A phenylalanine on a loop of the target, a PqqD family protein from Sulfolobaceae, sits where the heavy and light chains of an antibody Fv meet. Beside it, the site runs across strands and onto helices. All structures here are computed, and each change in binding reflects how a structure prediction model rates the variant's interface, with nothing measured.

Target sequence, possibly a single domain: MELKKRIKLKEEKFGVVVFDTETEKVFVTNNIGKEIIEKLKEGKNLNQIVDELVKEYEEDSEQIRKDVNEFIEQLKKMDLVKE

Starting Fv: VH: QVQLVQSGGEVKKPGASVKVSCKASGYTSTNSFSSWVRQAPGQGLEWMGWIFSDNGDTNYEQKFQGRVTMTTDTSTGTAYMELRSLTSDDTAVYYCARGTPISKAMLSYLNMEVWGQGTTVTVSS VL: DIQLTQSPDSLAVSLGERATINCKSSQSLFDSDLERNSLAWYQQKPGQPPKLLIYWASVRESGVPDRFSGSGSGTDFTLTISSLQAEDVAVYYCQQHNFDQMTFGGGTKVDIK

A model of the two together, with the target as the first chain:
Amino acid sequence: MELKKRIKLKEEKFGVVVFDTETEKVFVTNNIGKEIIEKLKEGKNLNQIVDELVKEYEEDSEQIRKDVNEFIEQLKKMDLVKE
Amino acid sequence: QVQLVQSGGEVKKPGASVKVSCKASGYTSTNSFSSWVRQAPGQGLEWMGWIFSDNGDTNYEQKFQGRVTMTTDTSTGTAYMELRSLTSDDTAVYYCARGTPISKAMLSYLNMEVWGQGTTVTVSS
Amino acid sequence: DIQLTQSPDSLAVSLGERATINCKSSQSLFDSDLERNSLAWYQQKPGQPPKLLIYWASVRESGVPDRFSGSGSGTDFTLTISSLQAEDVAVYYCQQHNFDQMTFGGGTKVDIK
Repeated sequence: MELKKRIKLKEEKFGVVVFDTETEKVFVTNNIGKEIIEKLKEGKNLNQIVDELVKEYEEDSEQIRKDVNEFIEQLKKMDLVKE
Repeated sequence: QVQLVQSGGEVKKPGASVKVSCKASGYTSTNSFSSWVRQAPGQGLEWMGWIFSDNGDTNYEQKFQGRVTMTTDTSTGTAYMELRSLTSDDTAVYYCARGTPISKAMLSYLNMEVWGQGTTVTVSS
Repeated sequence: DIQLTQSPDSLAVSLGERATINCKSSQSLFDSDLERNSLAWYQQKPGQPPKLLIYWASVRESGVPDRFSGSGSGTDFTLTISSLQAEDVAVYYCQQHNFDQMTFGGGTKVDIK
């Protein structure tokens, strides 16, 4: 799974701006969402993303897995990722 | 449908403070991006700043730096703007505006497409 | 600080005729990361909050009639109403929507001639 090439990103203090150049819709997310997007660009899978975030934030791995899965499912619904 | 409901109008004396609330009807979002904009009588729109509810990050227009505080209560979906040391030049309608949250998945639309009804603040001696 | 200057301050246009509003920025609004101009247009009717019409200089917000179009780049931008309707009587504002500073222009009042 990877981010579609048409998607442009702009880093901001609060997180990242995500711009779909085809639909011209623009979204924002927080710094955790920014990290998930960066890991997707690096070609990491769900398990790798979850494992890295669990180490970084010292949180319940079940909650982090749920949050990451919900975020990725939303990106799929918005046609921002390809499988 | 999302609506923003602001607190009622207020009359203040010079030197006082005002705190305006702005609540999203129908849901709460952890990733809301809210702007505050004011409009003095017969004047144009003036951006005051924004707040990102997730982490409390703010960015204030230079004119208001030191006099304004923006906060959020994510449990109620309410944004607040407090303006201190009021003068008659602060008489205006104060608006909140925000993008519609997409889901609990840490995404929001950026555009200021949803506006509150406005809160009239009158500062008179 | 970026300043936006709108012209004219007011105009009167006959029903069905074209209205043209200009916005000039003191600095380029082109965002090199997003490859778009960070310029929006708002409509405000008396006693109402502003309504977003156009963003990224030329993209119509959902539900905005086709008679509204935005154009321009860099420092010079235009809002065009191709066939003015009675409900278009309002004040129109340009706004830069860069996160560092979201400056509004001074407004242009549009009336029926």

Numbering is sequential along each chain. Each mutant is built on the best design so far, the parent, and compared with it.

## Mutant 1

Heavy p.Asp57Ser/p.Ile102Met with light p.Tyr55His is predicted to bind about as well as the starting design, which stays the parent. Heavy Ser57 settles against target Phe14, which the aspartate only grazed. Heavy Met102 keeps target Phe27 and Met78 but gives up Gln74, and light position 55 remains marginal. The small gains and losses may cancel.

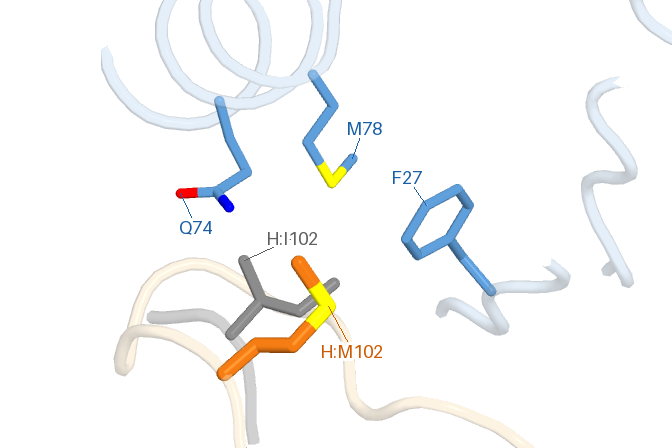
Heavy p.Ile102Met beside target Phe27, Gln74 and Met78, with the old side chain gray, the new one orange and the target's residues blue. Each close-up shows one of several predicted models, with close polar atoms joined by dashes; the text follows the consensus of the predictions, so the two can differ.

## Mutant 2

With heavy p.Asp57Val/p.Ala105Gly/p.Tyr109Phe, the Fv is predicted to bind better, and all three swaps carry forward. Heavy Val57 rests on target Lys13 and Phe14, replacing a charge that hardly reached them. Heavy Phe109, lacking the hydroxyl, keeps target Lys25 and Phe27 and adds Met78, while heavy Gly105 eases away from target Gln74. More nonpolar contact plausibly helps, though no swap is tested alone.

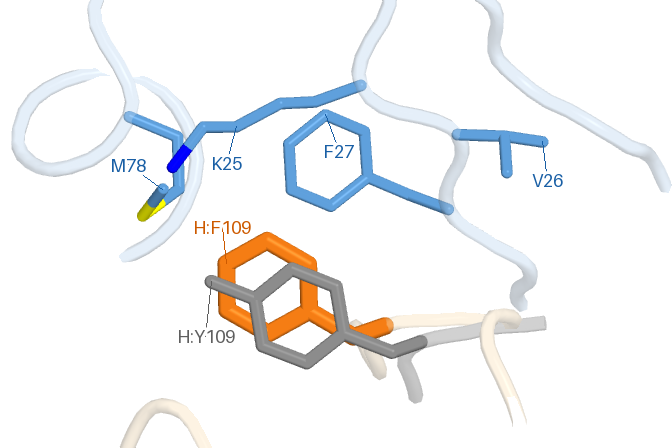
Heavy p.Tyr109Phe with target Lys25, Val26, Phe27 and Met78.

## Mutant 3

Heavy p.Leu107Phe leaves predicted binding essentially unchanged, and the parent stays. The leucine lies against target Phe27, Phe71 and Gln74. The phenylalanine instead touches target Val28 and forms a backbone hydrogen bond with it. Neighbouring contacts shift too, with heavy Lys104 gaining a salt bridge to target Asp67, so the loop seems to trade one fit for a comparable one.

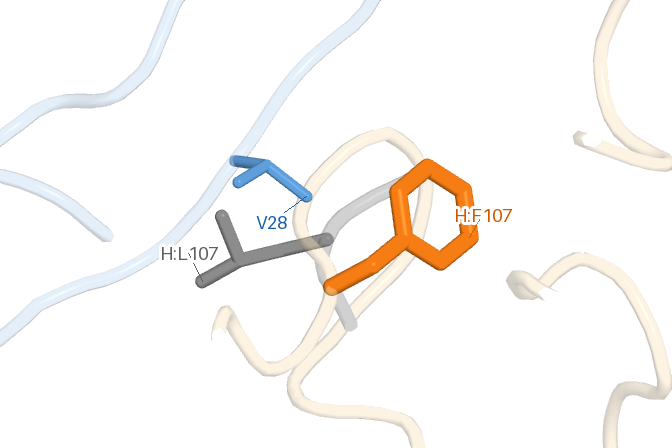
Heavy p.Leu107Phe near target Val28, with the old binder laid onto the new pose.

## Mutant 4

Heavy p.Leu110Arg is predicted to bind far better and becomes the parent. Like the leucine, the arginine pairs its backbone with target Val26 and lies against Val26 and Val28, but it also reaches Phe27. Its long aliphatic stem may cover this strand more fully. No salt bridge appears, and the added contact only partly explains so large a gain.

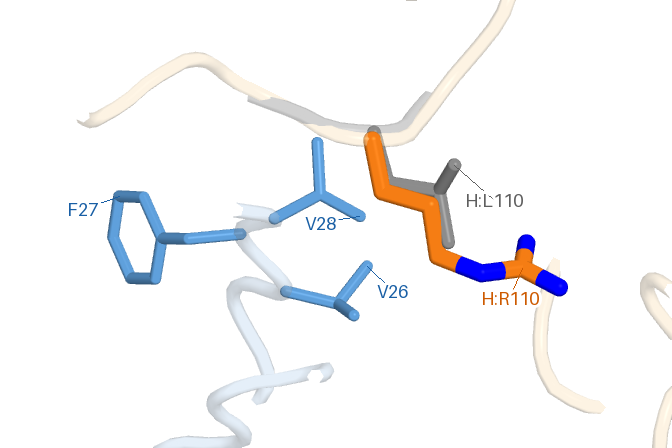
Heavy p.Leu110Arg with target Val26, Phe27 and Val28.

## Mutant 5

Combining heavy p.Phe52Tyr/p.Gly105Ser with light p.Leu34Phe gives a mutant predicted to bind far worse, so it is dropped. Each new side chain gains contact: heavy Tyr52 bonds to the backbone of target Asn30, heavy Ser105 meets target Gln74, and light Phe34 adds target Leu9 and Val17. However, heavy Ile102 and Ser103 lose their backbone hydrogen bonds to target Lys77 and Gln74. The added bulk may displace the heavy CDR3 loop.

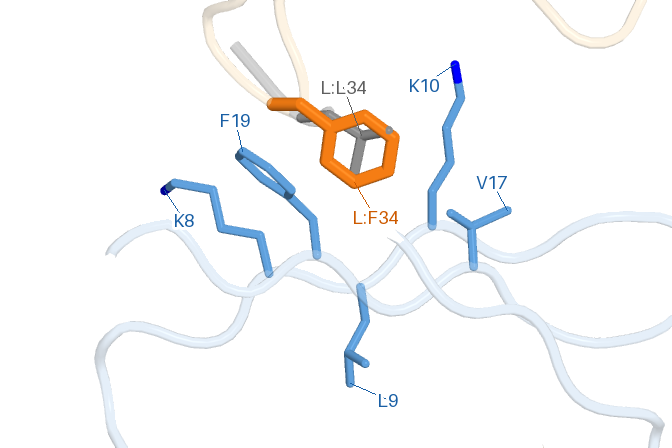
Light p.Leu34Phe among target Lys8, Leu9, Lys10, Val17 and Phe19.

## Mutant 6

Heavy p.Asn111Tyr is predicted to bind much worse than the parent and is not kept. The asparagine has no steady target contact, whereas the tyrosine reaches target Val26. Meanwhile heavy Phe109 leaves target Met78, heavy Phe52 leaves target Val28, and heavy Ile102 loses its bond to target Lys77. The ring probably disturbs its neighbours' fit.

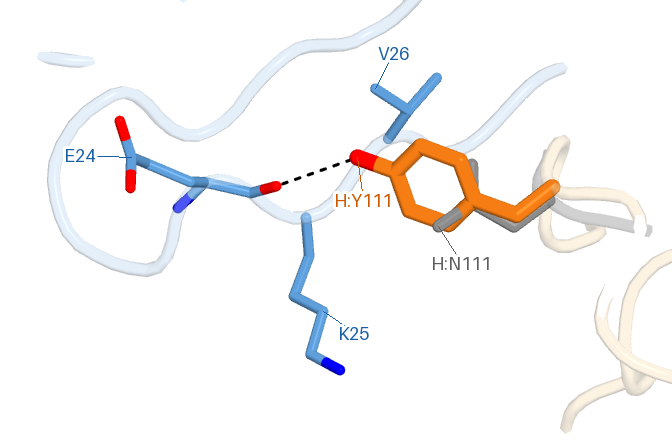
Heavy p.Asn111Tyr beside target Glu24, Lys25 and Val26.

## Mutant 7

After heavy p.Phe52His, the Fv is predicted to bind worse, and the parent stands. The phenylalanine spans target Phe14, Val28, Thr29 and Asn30, while histidine retains only Phe14 and Asn30. A smaller, more polar ring seems to fill this space less well, even with heavy Phe33 picking up target Phe14 and Val28.

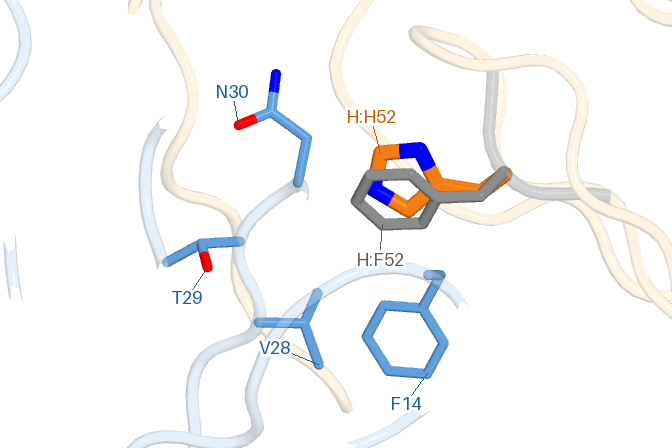
Heavy p.Phe52His with target Phe14, Val28, Thr29 and Asn30.

## Mutant 8

Heavy p.Thr58Ala/p.Leu107Phe plus light p.Phe99Trp is predicted to bind far worse and is set aside. Heavy Ala58 keeps the backbone bond to target Lys13, and light Trp99 keeps target Glu12, Phe14, Val17 and Val28. Heavy Phe107 again moves to target Val28. That swap was neutral alone, though on an earlier parent, so the contacts do not single out a cause.

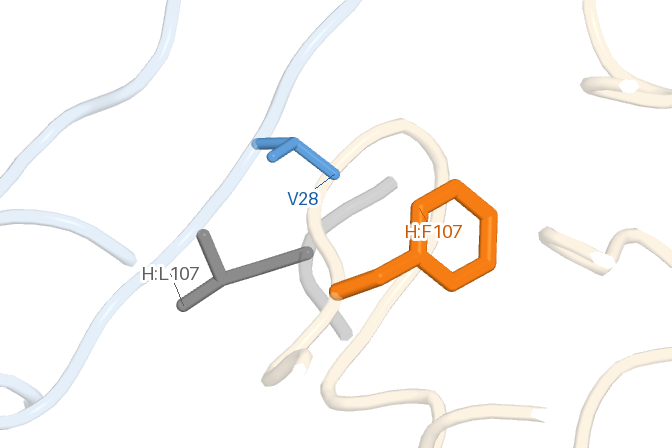
Heavy p.Leu107Phe near target Val28, with the old binder superposed on the new pose.

## Mutant 9

The mutant carrying heavy p.Met106Leu/p.Phe109Val and light p.Asp33Ile is predicted to bind worse, so the parent remains. Heavy Leu106 keeps target Ile32 and Phe71 but lacks methionine's reach to Asn30 and Asp67. Heavy Val109 holds target Phe27 and loses Met78. Light Ile33 still touches target Lys10, now without a complementary charge. Any of these losses could contribute.

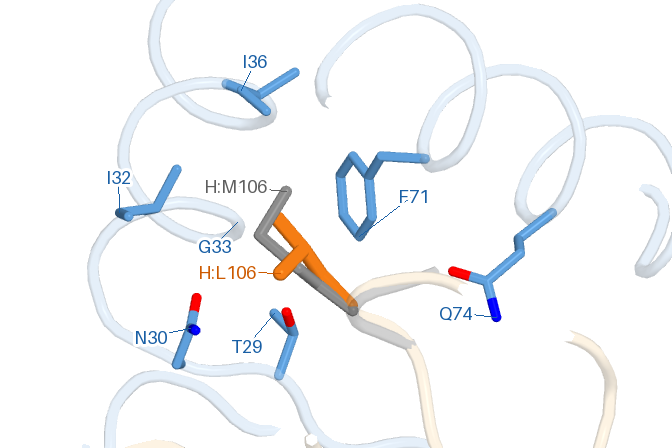
Heavy p.Met106Leu among target Thr29, Asn30, Ile32, Phe71 and Gln74.

## Mutant 10

Heavy p.Ser103Ile with light p.Asp31Phe/p.Asp33Leu is predicted to bind much worse and goes no further. Both light-chain replacements still touch target Lys10, but the salt bridge from light Asp31 is gone. Heavy Ile103 leans on target Gln74 without the serine's backbone hydrogen bond. Nonpolar contact appears a poor substitute for these polar links.

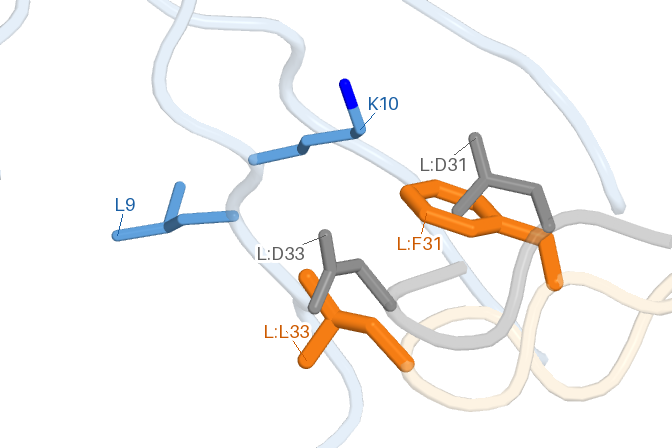
Light p.Asp31Phe/p.Asp33Leu beside target Leu9 and Lys10.

## Mutant 11

With heavy p.Lys104Asp/p.Leu107Phe/p.Arg110Leu, the design is predicted to bind worse, and the swaps are discarded. Heavy Asp104 removes a positive charge near target Lys66 but loses touch with Glu70. Heavy Phe107 shifts to target Val28, and heavy Leu110 makes no steady contact, forfeiting the pairing with target Val26. Leucine made that pairing in the starting design, so its loss probably reflects a wider rearrangement.

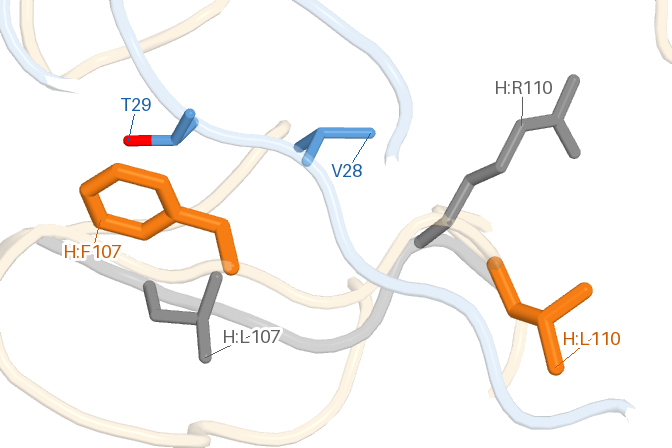
Heavy p.Leu107Phe/p.Arg110Leu near target Val28 and Thr29, with the old binder laid onto the new pose.

## Mutant 12

Light p.Arg36Phe is predicted to bind far worse, leaving the parent in place. The ring keeps target Phe19 and adds Val26, but cannot reproduce arginine's salt bridge to Glu24. Heavy Ile102 and Ser103 also lose their bonds to the target helix. The charge pair likely matters more than the added nonpolar contact.

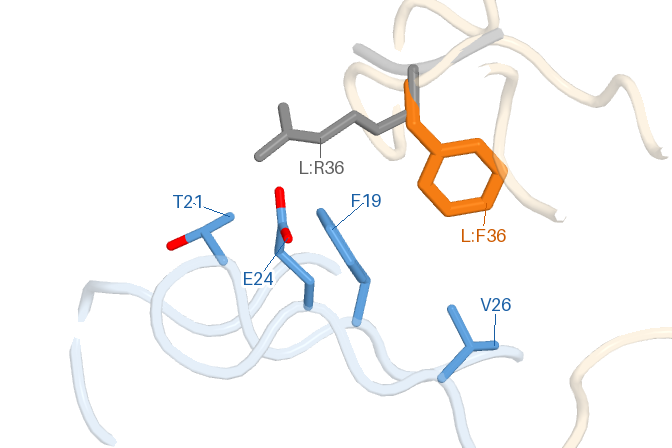
Light p.Arg36Phe with target Phe19, Thr21, Glu24 and Val26.

## Mutant 13

Heavy p.Ser108Pro is also predicted to bind far worse and is not retained. The serine's backbone bonds to that of target Val28, whereas proline only rests against Phe27. Proline has no amide hydrogen and restricts the backbone, which probably breaks the pairing along the strand.

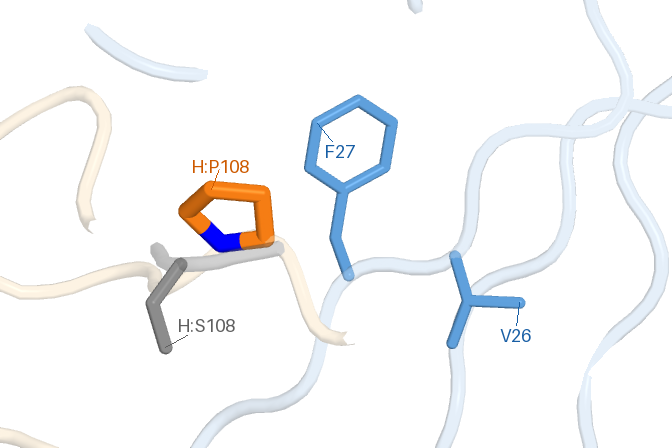
Heavy p.Ser108Pro beside target Val26 and Phe27, with the old binder superposed on the new pose.

## Mutant 14

Heavy p.Ile102Lys together with light p.Asp31Asn/p.Asp33Glu is predicted to bind much worse, so the parent is unchanged. Heavy Lys102 loses the isoleucine's hold on target Phe27, Met78 and Lys77, as might be expected of a charge beside a nonpolar patch. Light Asn31 and Glu33 both touch target Lys10, but neither forms the salt bridge that light Asp31 made.

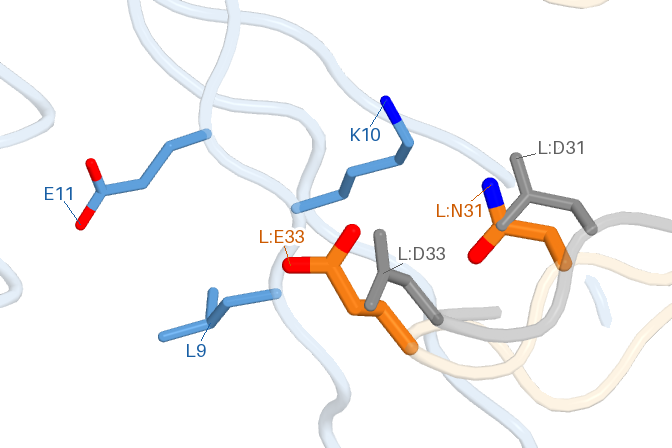
Light p.Asp31Asn/p.Asp33Glu near target Leu9, Lys10 and Glu11.

## Mutant 15

Heavy p.Leu107Arg with light p.Asp31Tyr/p.Leu34Pro is predicted to bind far worse and is dropped. The Fv adopts a different pose, in which none of the new residues holds a steady contact. Heavy Leu107 had covered target Phe27 and Phe71, light Asp31 had paired with target Lys10, and light Leu34 had lain across target Lys8, Lys10 and Phe19. Disrupting both sides of the site together may explain the move.

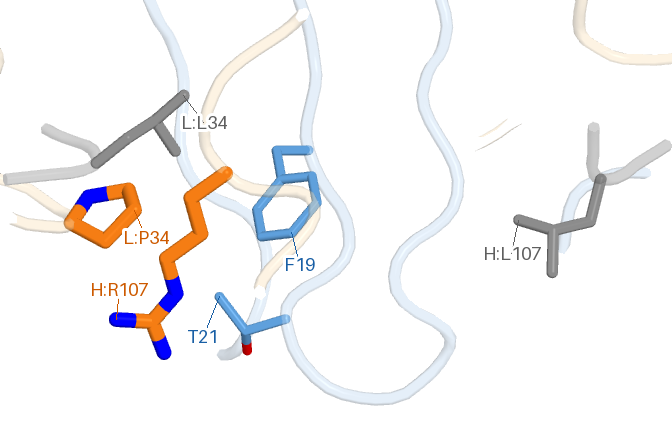
Heavy p.Leu107Arg and light p.Leu34Pro, with target Phe19 and Thr21 drawn and the old binder laid onto the new pose.

## What the target wants

The best design is mutant 4, carrying heavy p.Asp57Val/p.Ala105Gly/p.Tyr109Phe/p.Leu110Arg. It is predicted to bind far better than the start, with a confidently modelled interface.

Final Fv: VH: QVQLVQSGGEVKKPGASVKVSCKASGYTSTNSFSSWVRQAPGQGLEWMGWIFSDNGVTNYEQKFQGRVTMTTDTSTGTAYMELRSLTSDDTAVYYCARGTPISKGMLSFRNMEVWGQGTTVTVSS VL: DIQLTQSPDSLAVSLGERATINCKSSQSLFDSDLERNSLAWYQQKPGQPPKLLIYWASVRESGVPDRFSGSGSGTDFTLTISSLQAEDVAVYYCQQHNFDQMTFGGGTKVDIK

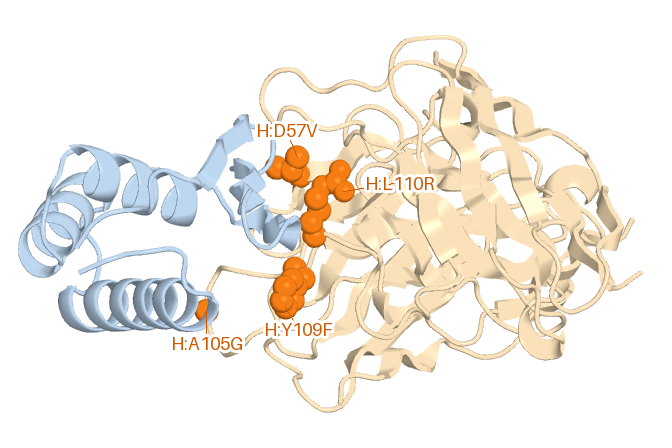
The whole final complex, with the target pale blue, the binder pale orange and side chains that differ from the start as orange spheres.

The predictions favor a heavy CDR3 whose backbone pairs with target Val28 and Val26 through heavy positions 108 and 110. Arginine at heavy 110 is the clearest gain from a single swap. Nonpolar heavy Ile102, Met106, Leu107 and Phe109 cover the patch formed by target Phe27, Ile32, Phe71 and Met78. Around target Phe14, phenylalanine is preferred to histidine at heavy 52, with heavy Val57 and light Phe99 alongside.

The light chain supplies complementary charges: Asp31 for target Lys10, Glu35 for target Lys8 and Arg36 for target Glu24. The predictions argue against removing the Glu24 salt bridge, placing proline at heavy 108 or adding a bulky tyrosine at heavy 111. Losing light Asp31 or putting a charge at heavy 102 or 107 also looks unfavorable, though these are seen only in combinations. Extra contact from a larger side chain is not enough when it costs the links already in place.